# Side-chain changes in a minibinder against TniQ

The binder covers two neighbouring parts of TniQ, a protein from Alphaproteobacteria. One is a patch of loop and helix from early in the chain. The other is a run of short helices and loops near the C-terminus, where hydrophobic side chains mingle with acidic ones.

Target sequence: MPFELFRAPIIPASPAGLSTDELRRYLGVGRNNVAAIARRFGLENLHGIYPESVVWRQLFGLGPGDDAALAALREPLADIAWVSRATGVPQSTIRGHLRSGHWRYDGGVQLGDTHNDAFPRLRRWIPTVIRSRRCGSPLPIFASIPPLPANPVGDEARAELARTTTDEQPPDDVFAALLADPAPASR

Starting binder, a helical design of 94 residues: SRAEEEDRRLALAFNLLAYYLQRHPPEAGRPYLEALLARMRELAGGDEELLRKVEELRDAFERFARGDLDAYYEWQEIFEAYIEARREARRRAR

Backbone model:
């Protein structure tokens, strides 16, 4: 029955969080997409690791409130093909209903750039949320944890350093100048 | 305004350090952190709320340095709260 669509959870090898490959498998995306998606959601690669709590927070605004929610959040995210199989709704109908606002299940999260793509090619769902709605069973207890706000200054600094800086150190002179008083001088 | 330019410069310095720490051991970033905290204390001008956020920022960094990677995001969140508190203080003074 539909419950055979269970997805084995990803348990990170490190207690600190998911490796890049574990994150890739969790998101269900190709290797070339992980960095762009991570950047879009404010997920930083911290010495090869992405903390699980931050992944769930930034993607869904959720955290686990009980052990069932933890297990649910650790299942690899479902794509539209899986949702189609789990619900019995054809993929083209899902796309149309998402666009029109008639989709009756959880809307999921769009991982990809939607500017020129009306199709949910990189849309992902928490599988338990779909199964619970389909079967009428209660959801696990999720905590609401709003995502960190956008940081355009951080994006600017990162872009500048990625173009000009080696991996050795920040430019000492630039850092020192930024911490000094602003120059009012030529007025 | 001068205060807005100070905030912008401080935010750029914080983010340069944050980017550096993604690729280097925390101990390598500690001298830059100490310089950043010193400037933040200077700009706080005796404001107890701002000074408390500076100490929270140091504490979160120390947890990150000990391997608590969630503290990296808490560290960044505290910095943003410091900046917002500075903006709010300016709004109240006007």
């Amino acid at each position: 029955m539909p419950f055979e669509l269970f997805r084995a959870p990803i348990i990170p090898a490190s207690p600190a969080g998911l490796s890049t490959d574990e994150l890739r498998r969790y998101l269900g995306v190709g290797r070339n997409n992980v960095a762009a998606i991570a950047r879009r959601f404010g997920l930083e690669n911290l010495h090869g690791i992405y903390p699980e709590s931050v992944v769930w927070r930034q993607l869904f605004g959720l955290g686990p409130g009980d052990d069932a929610a933890l297990a649910a959040l650790r299942e690899p995210l479902a794509d539209i093909a899986w949702v189609s199989r789990a619900t019995g709704v054809p993929q083209s109908t899902i796309r149309g209903h998402l666009r029109s606002g008639h989709w009756r299940y959880d809307g999921g999260v769009q991982l990809g750039d939607t500017h020129n793509d009306a199709f949910p090619r990189l849309r992902r769902w928490i599988p338990t949320v779909i199964r619970s709605r389909r079967c009428g069973s209660p959801l696990p207890i999720f905590a609401s944890i709003p995502p960190l706000p956008a940081n355009p200054v951080g994006d600017e600094a990162r872009a500048e350093l990625a173009r000009t800086t080696t991996d050795e150190q920040p430019p000492d002179d630039v850092f020192a100048a930024l911490l000094a008083d602003p120059a009012p001088a030529s007025r | 305004s001068r205060a807005e330019e100070e905030d912008r410069r401080l935010a750029l310095a914080f983010n340069l350090l944050a980017y550096y720490l993604q690729r280097h051991p925390p101990e390598a970033g500690r001298p830059y952190l100490e310089a950043l905290l010193a400037r933040m204390r200077e700009l706080a001008g005796g404001d107890e709320e701002l000074l408390r956020k500076v100490e929270e920022l140091r504490d979160a960094f120390e947890r990150f340095a000990r391997g608590d990677l969630d503290a990296y995001y808490e560290w960044q969140e505290i910095f943003e709260a410091y900046i917002e508190a500075r903006r709010e203080a300016r709004r109240r003074a006007r």

Every structure and outcome described here comes from computational prediction, and none has been measured. Each mutant is made from the current lead, the best design up to that point, and compared with it. All changes are to the binder.

## Glutamate in place of Asp70

With glutamate in place of Asp70, the mutant ranks better and becomes the current lead. Both acids hydrogen-bond from the fourth helix to the target's Ser53. The longer side chain may sit more comfortably here, but the contacts alone do not explain the gain.

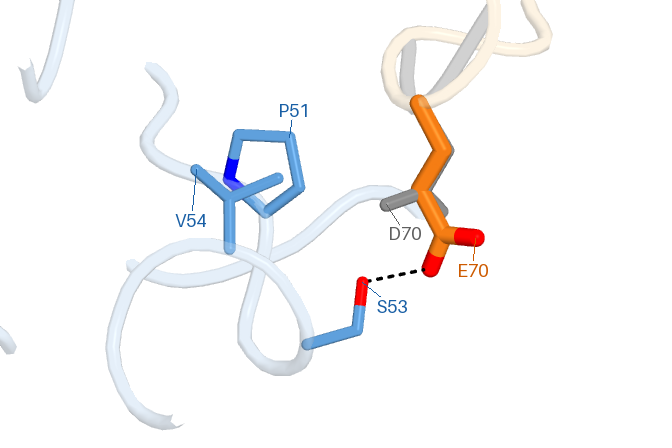
Glutamate in place of Asp70 near the target's Pro51, Ser53 and Val54, with the old side chain gray, the new one orange and target residues blue. In every panel, a dashed line is a polar contact in that particular model; only those that persist from model to model count as bonds in the text.

## Phenylalanine in place of Gln22, glutamate in place of Tyr72, serine in place of Glu77

Phenylalanine at 22, glutamate at 72 and serine at 77 together rank far worse, and no reliable complex is predicted. In the lead, Gln22 hydrogen-bonds to the target's Glu44, Tyr72 rests on Glu44 and Leu46, and Glu77 pairs with Arg57. Phenylalanine cannot make that hydrogen bond, and an acid at 72 could repel Glu44, but the blame cannot be divided.

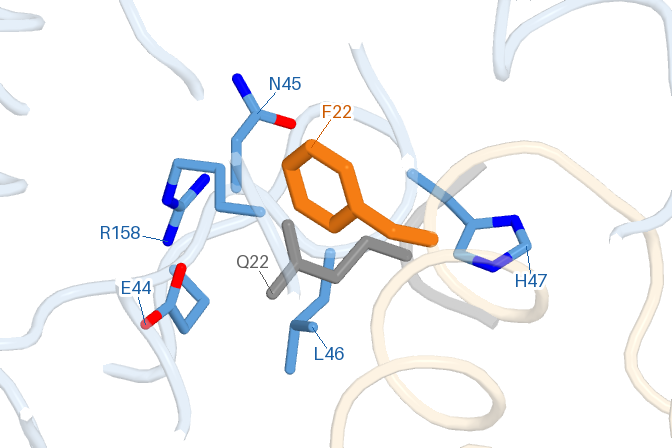
Phenylalanine in place of Gln22, overlaid on the earlier pose near the target's Glu44, Leu46 and His47.

## Serine in place of Tyr72

Serine in place of Tyr72 ranks far worse on its own, again without a dependable binding arrangement. Tyrosine lays a broad ring from the fourth helix against the target's Glu44 and Leu46. Serine keeps a hydroxyl but probably covers too little of that surface.

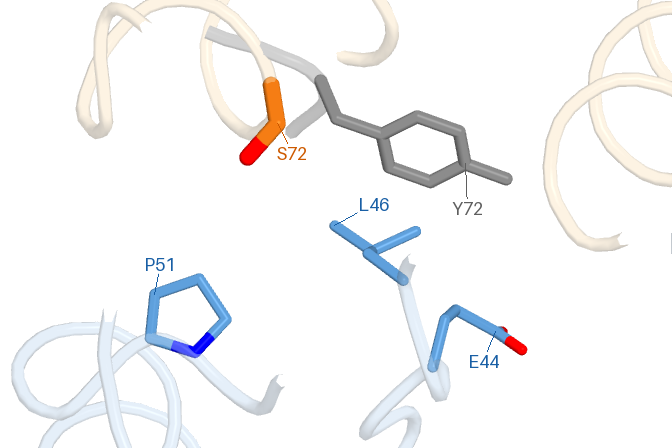
Serine in place of Tyr72, overlaid on the earlier pose beside the target's Glu44, Leu46 and Pro51.

## Isoleucine in place of Glu77

Isoleucine in place of Glu77 leaves the ranking about the same, so the lead stays. This fourth-helix position keeps its contact with the target's Leu148 but gives up the salt bridge to Arg57. That charge pair appears dispensable, perhaps because water competes for it.

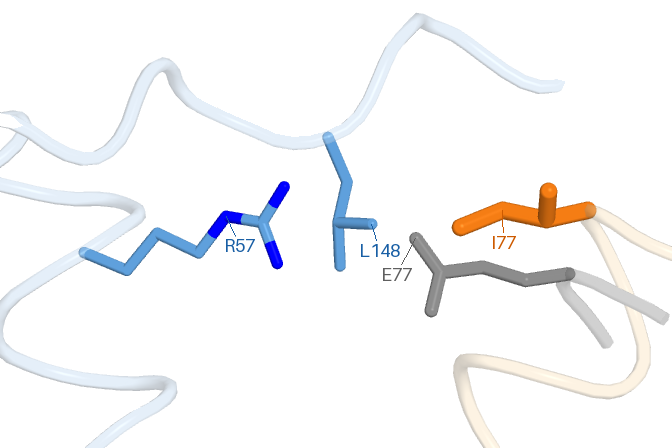
Isoleucine in place of Glu77, with the target's Arg57 and Leu148.

## Leucine in place of Tyr72

The mutant with leucine in place of Tyr72 ranks far worse, and its position on the target is uncertain. Leucine is hydrophobic, but branched and shorter than tyrosine. Taken with the serine result, this suggests that the target's Glu44 and Leu46 favor tyrosine's flat ring, possibly along with its hydroxyl.

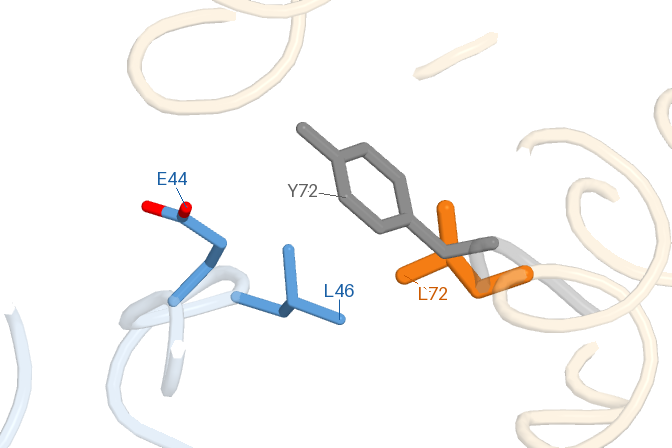
Leucine in place of Tyr72, overlaid on the earlier pose next to the target's Glu44 and Leu46.

## Serine in place of Glu70

Serine in place of Glu70 ranks about level with the lead, which keeps its glutamate. The hydrogen bond to the target's Ser53 gives way to contact with Pro51, and the binder's Gln76 now meets the target's Asn151. The earlier gain may therefore owe more to removing aspartate, a poor helix former, than to any particular bond.

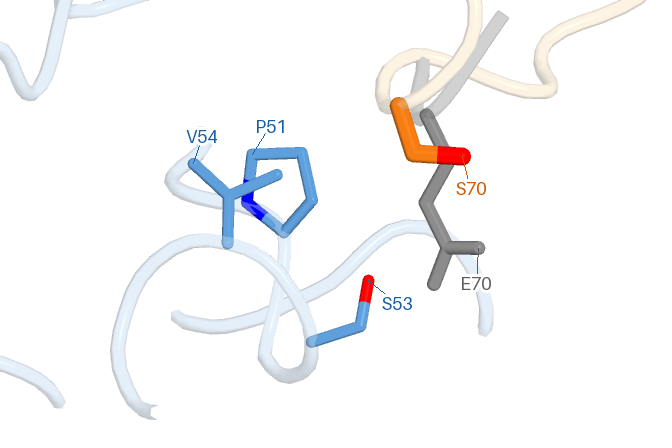
Serine in place of Glu70 among the target's Pro51, Ser53 and Val54.

## Methionine in place of Arg39

Putting methionine in place of Arg39 makes no real difference to the ranking and is not kept. From the second helix, arginine hydrogen-bonds to the backbone of the target's Leu179 and forms a salt bridge with Asp181. Methionine only grazes Leu179. New contacts between the binder's Leu16 and the target's Val174 and Phe175 may compensate, although others are lost.

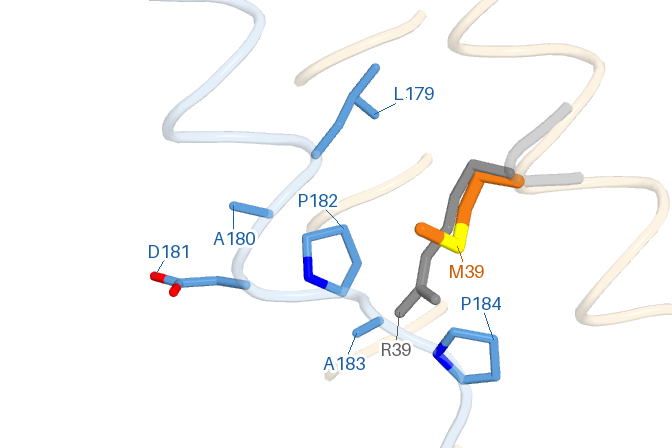
Methionine in place of Arg39 beside the target's Leu179, Ala180 and Asp181.

## Glutamine in place of Arg9

With glutamine in place of Arg9, the ranking holds steady and the lead is unchanged. This first-helix residue loses its hydrogen bonds to the backbone of the target's Ala177 and Ala180 but still lies against Leu178 and Pro182. The nonpolar stem of the side chain may matter more than its charged tip.

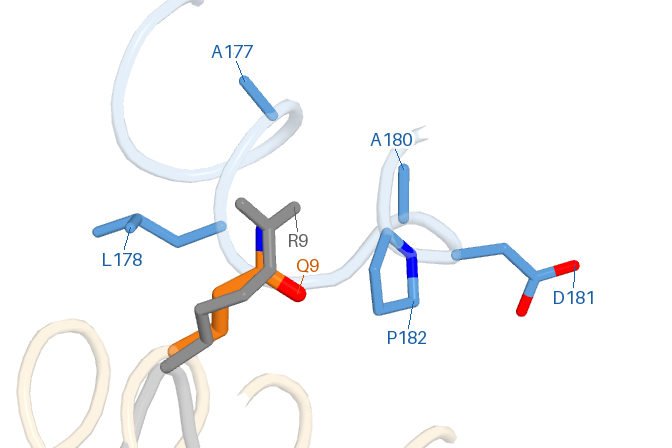
Glutamine in place of Arg9, with the target's Ala177, Leu178, Ala180 and Pro182.

## Methionine in place of Arg9, tyrosine in place of Leu69, alanine in place of Glu77

Methionine at 9, tyrosine at 69 and alanine at 77 rank better as a set, and all three enter the current lead. Met9 keeps the contacts with the target's Leu178 and Pro182. Tyr69, on the fourth helix, covers the target's Ala16, Leu46 and Ile49 as leucine did, and also reaches His47 with a hydrogen bond. Ala77 makes no consistent contact.

Elsewhere, the binder's Arg8 gains a salt bridge to the target's Glu160, while its Asn15 loses a hydrogen bond to the target's Asn151. Tyrosine's extra reach is a plausible source of the gain, but no mutant tests it alone.

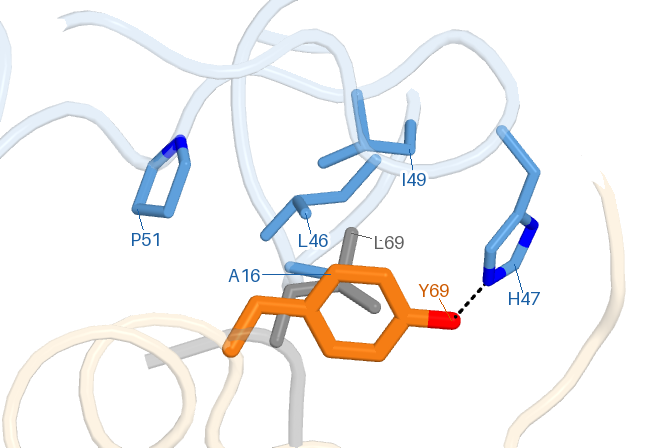
Tyrosine in place of Leu69 among the target's Ala16, Leu46, His47 and Ile49.

## Lysine in place of Tyr69, aspartate in place of Tyr72, tryptophan in place of Tyr73

Combining lysine at 69, aspartate at 72 and tryptophan at 73 ranks far worse and yields no trustworthy complex. The three tyrosines cover the target around Leu46, with Tyr73 hydrogen-bonding to the Glu44 backbone and touching Pro51, Val54 and Leu148. Given the earlier single changes, losing Tyr72 could be enough, so little is learned about the other two.

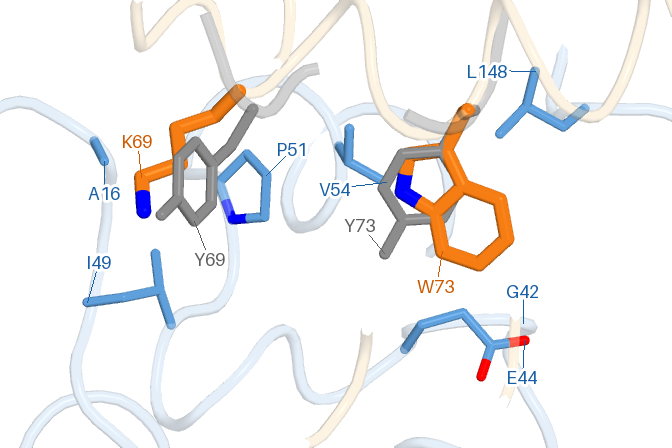
Tryptophan in place of Tyr73 and lysine in place of Tyr69, overlaid on the earlier pose near the target's Glu44, Ile49, Pro51 and Val54.

## Leucine in place of Ala35

Leucine in place of Ala35 ranks worse and is dropped. On the second helix, alanine just brushes the target's Phe175 and Leu179, whereas leucine presses against Phe175. The added bulk may displace the target's tail: the binder's Arg2 loses its salt bridge to the target's Asp181, and the binder's Glu42 ends up near that same acid.

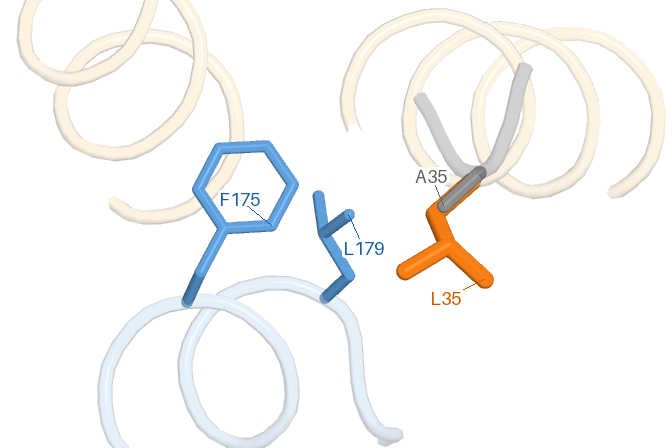
Leucine in place of Ala35, facing the target's Phe175 and Leu179.

## Lysine in place of Arg23

Lysine in place of Arg23 ranks better and gives a new current lead. At the end of the first helix, arginine makes only slight contact with the target's His47. Lysine also skims Asp167 and Glu168, acids that could suit its positive charge. The binder's Glu70 gains a salt bridge to the target's Arg57 as well, but such light or distant contacts leave the cause uncertain.

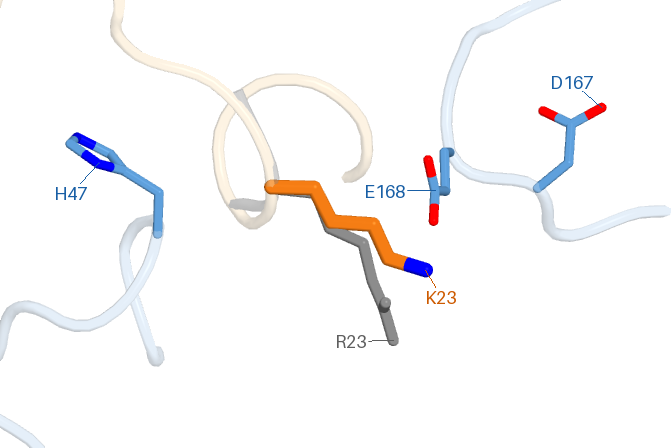
Lysine in place of Arg23 near the target's His47, Asp167 and Glu168.

## Glutamine in place of Glu6, lysine in place of Gln22, leucine in place of Tyr69

The mutant carrying glutamine at 6, lysine at 22 and leucine at 69 ranks worse, so the lead stands. Gln6 touches the target's Pro182 as glutamate did. Lys22 forms a salt bridge with the target's Glu44 but also approaches the like-charged Arg158, which loses its hydrogen bond with the binder's Asn15. Leu69 gives up the contacts with the target's His47 and Pro51. Repulsion at 22, lost reach at 69, or both could be responsible.

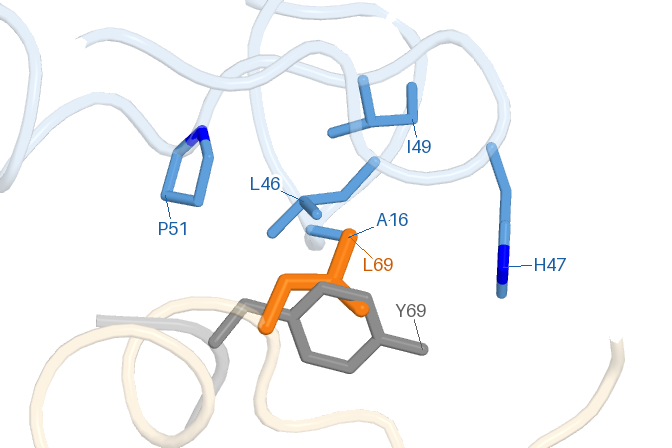
Leucine in place of Tyr69, with the target's Ala16, Leu46, His47, Ile49 and Pro51.

## Valine in place of Tyr20

Valine in place of Tyr20 ranks much like the lead and is not adopted. Tyrosine leans from the first helix onto the target's Gln169, while valine scarcely reaches Gln169 or Pro170. The binder's Tyr19 also loses touch with the target's Arg158 and Leu161. This edge of the interface seems forgiving.

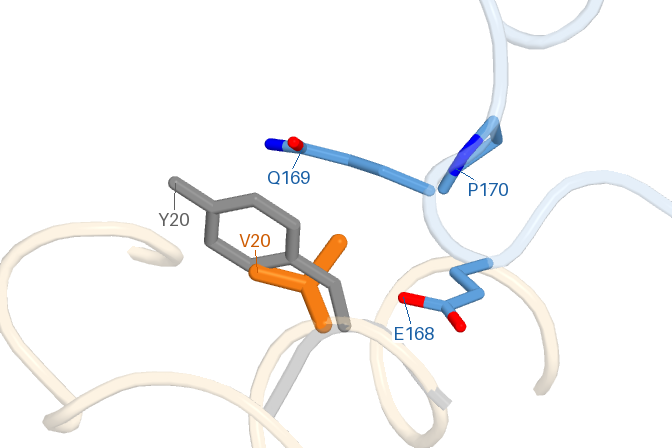
Valine in place of Tyr20 beside the target's Glu168, Gln169 and Pro170.

## Serine in place of Phe64

With serine in place of Phe64, the design ranks far worse and has no well-defined placement on the target. Phenylalanine reaches from the third helix to the target's Leu46. A small polar residue probably leaves that leucine poorly covered, and might also loosen the binder's own core.

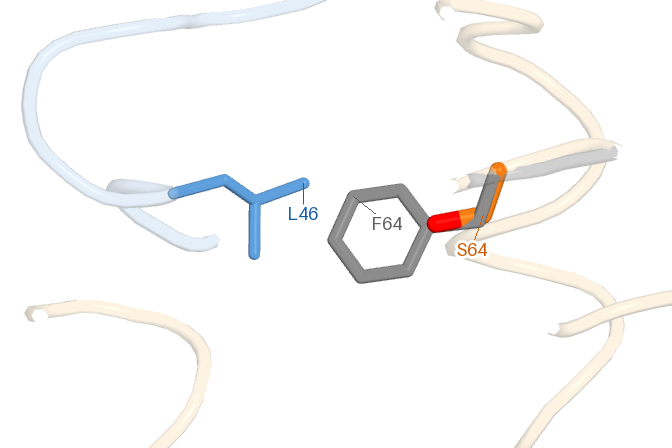
Serine in place of Phe64, overlaid on the earlier pose by the target's Leu46.

## Isoleucine in place of Glu84

Isoleucine in place of Glu84 has little effect on the ranking, and the lead remains. Glutamate, late in the fourth helix, only skirts the target's Val153, and isoleucine makes no lasting contact. A hydrophobic side chain presumably adds little when it has nothing to bury against.

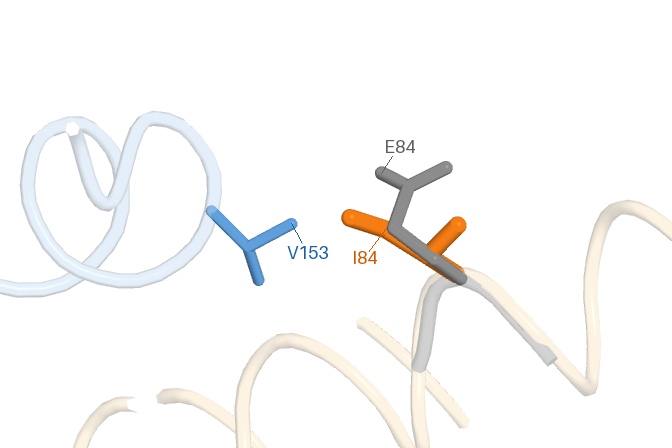
Isoleucine in place of Glu84, with the target's Val153.

## Methionine in place of Ala13

The ranking is essentially unchanged by methionine in place of Ala13, so alanine stays. From the first helix, alanine nestles against the target's Phe175, Leu178 and Leu179, while methionine retains only Leu179. The binder's Leu17 picks up the target's Phe175, but the binder's Arg2 and Glu5 lose hold of the target's tail. The gains and losses appear to cancel.

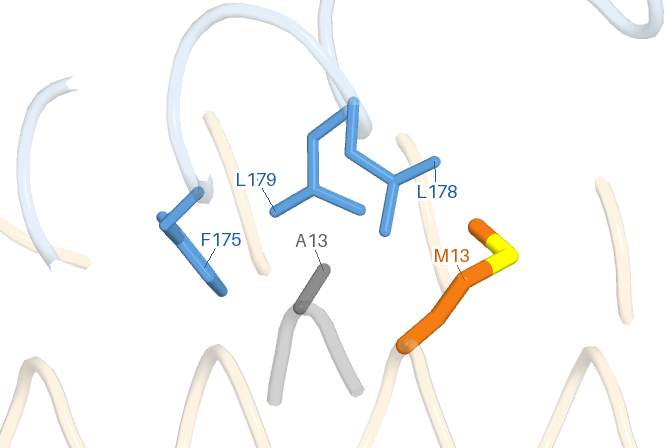
Methionine in place of Ala13 against the target's Phe175, Leu178 and Leu179.

## Tyrosine in place of Lys23

Tyrosine in place of Lys23 ranks far worse, with no credible complex predicted. Lysine's faint contacts with the target's His47, Asp167 and Glu168 hardly explain so large a drop. A rigid, uncharged ring may fit badly where both flexible, positive side chains are accommodated.

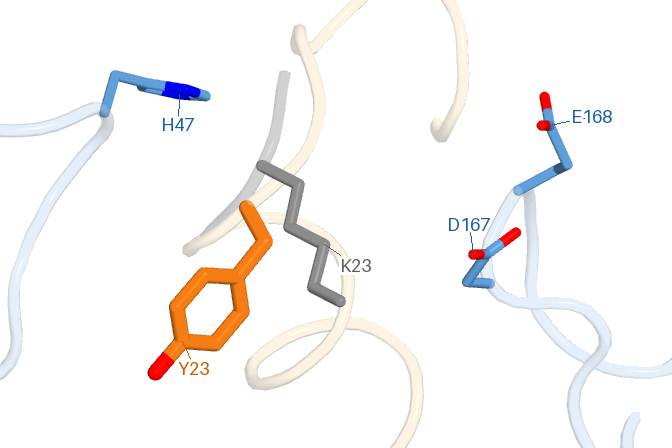
Tyrosine in place of Lys23, overlaid on the earlier pose near the target's His47, Asp167 and Glu168.

## The best design and what this target favors

The best design is the lead established by lysine in place of Arg23, and it also carries Met9, Tyr69, Glu70 and Ala77. It ranks far better than the starting binder, and its interface is predicted with confidence.

Final sequence: SRAEEEDRMLALAFNLLAYYLQKHPPEAGRPYLEALLARMRELAGGDEELLRKVEELRDAFERFARGDYEAYYEWQAIFEAYIEARREARRRAR

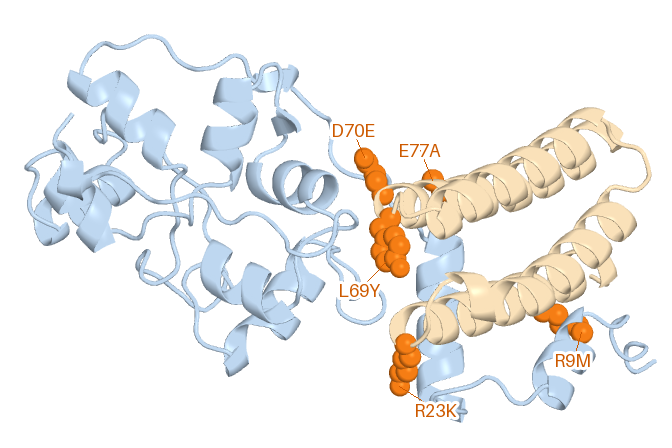
The whole final complex, with the target pale blue, the binder pale orange and side chains that differ from the start as orange spheres.

Above all, the predictions favor aromatic cover around the target's Glu44 and Leu46. The binder's Tyr72 and Phe64 have the strongest support, since single changes at either rank far worse. Tyr69 and Tyr73 complete the cluster and hydrogen-bond to the target's His47 and Glu44 backbone, though neither is tested alone. The binder's Gln22 offers Glu44 an uncharged partner.

Along the first helix, the modelled interface uses the binder's nonpolar Met9, Leu12, Ala13 and Leu16 against the target's Leu161, Phe175, Leu178 and Pro182. Lysine is the preferred residue at binder position 23, and glutamate outranks aspartate at 70, where serine does about as well as glutamate. The charges at 9, 39, 77 and 84 appear optional.

The predictions argue against serine or leucine at binder position 72, serine at 64, tyrosine at 23 and the extra bulk of leucine at 35.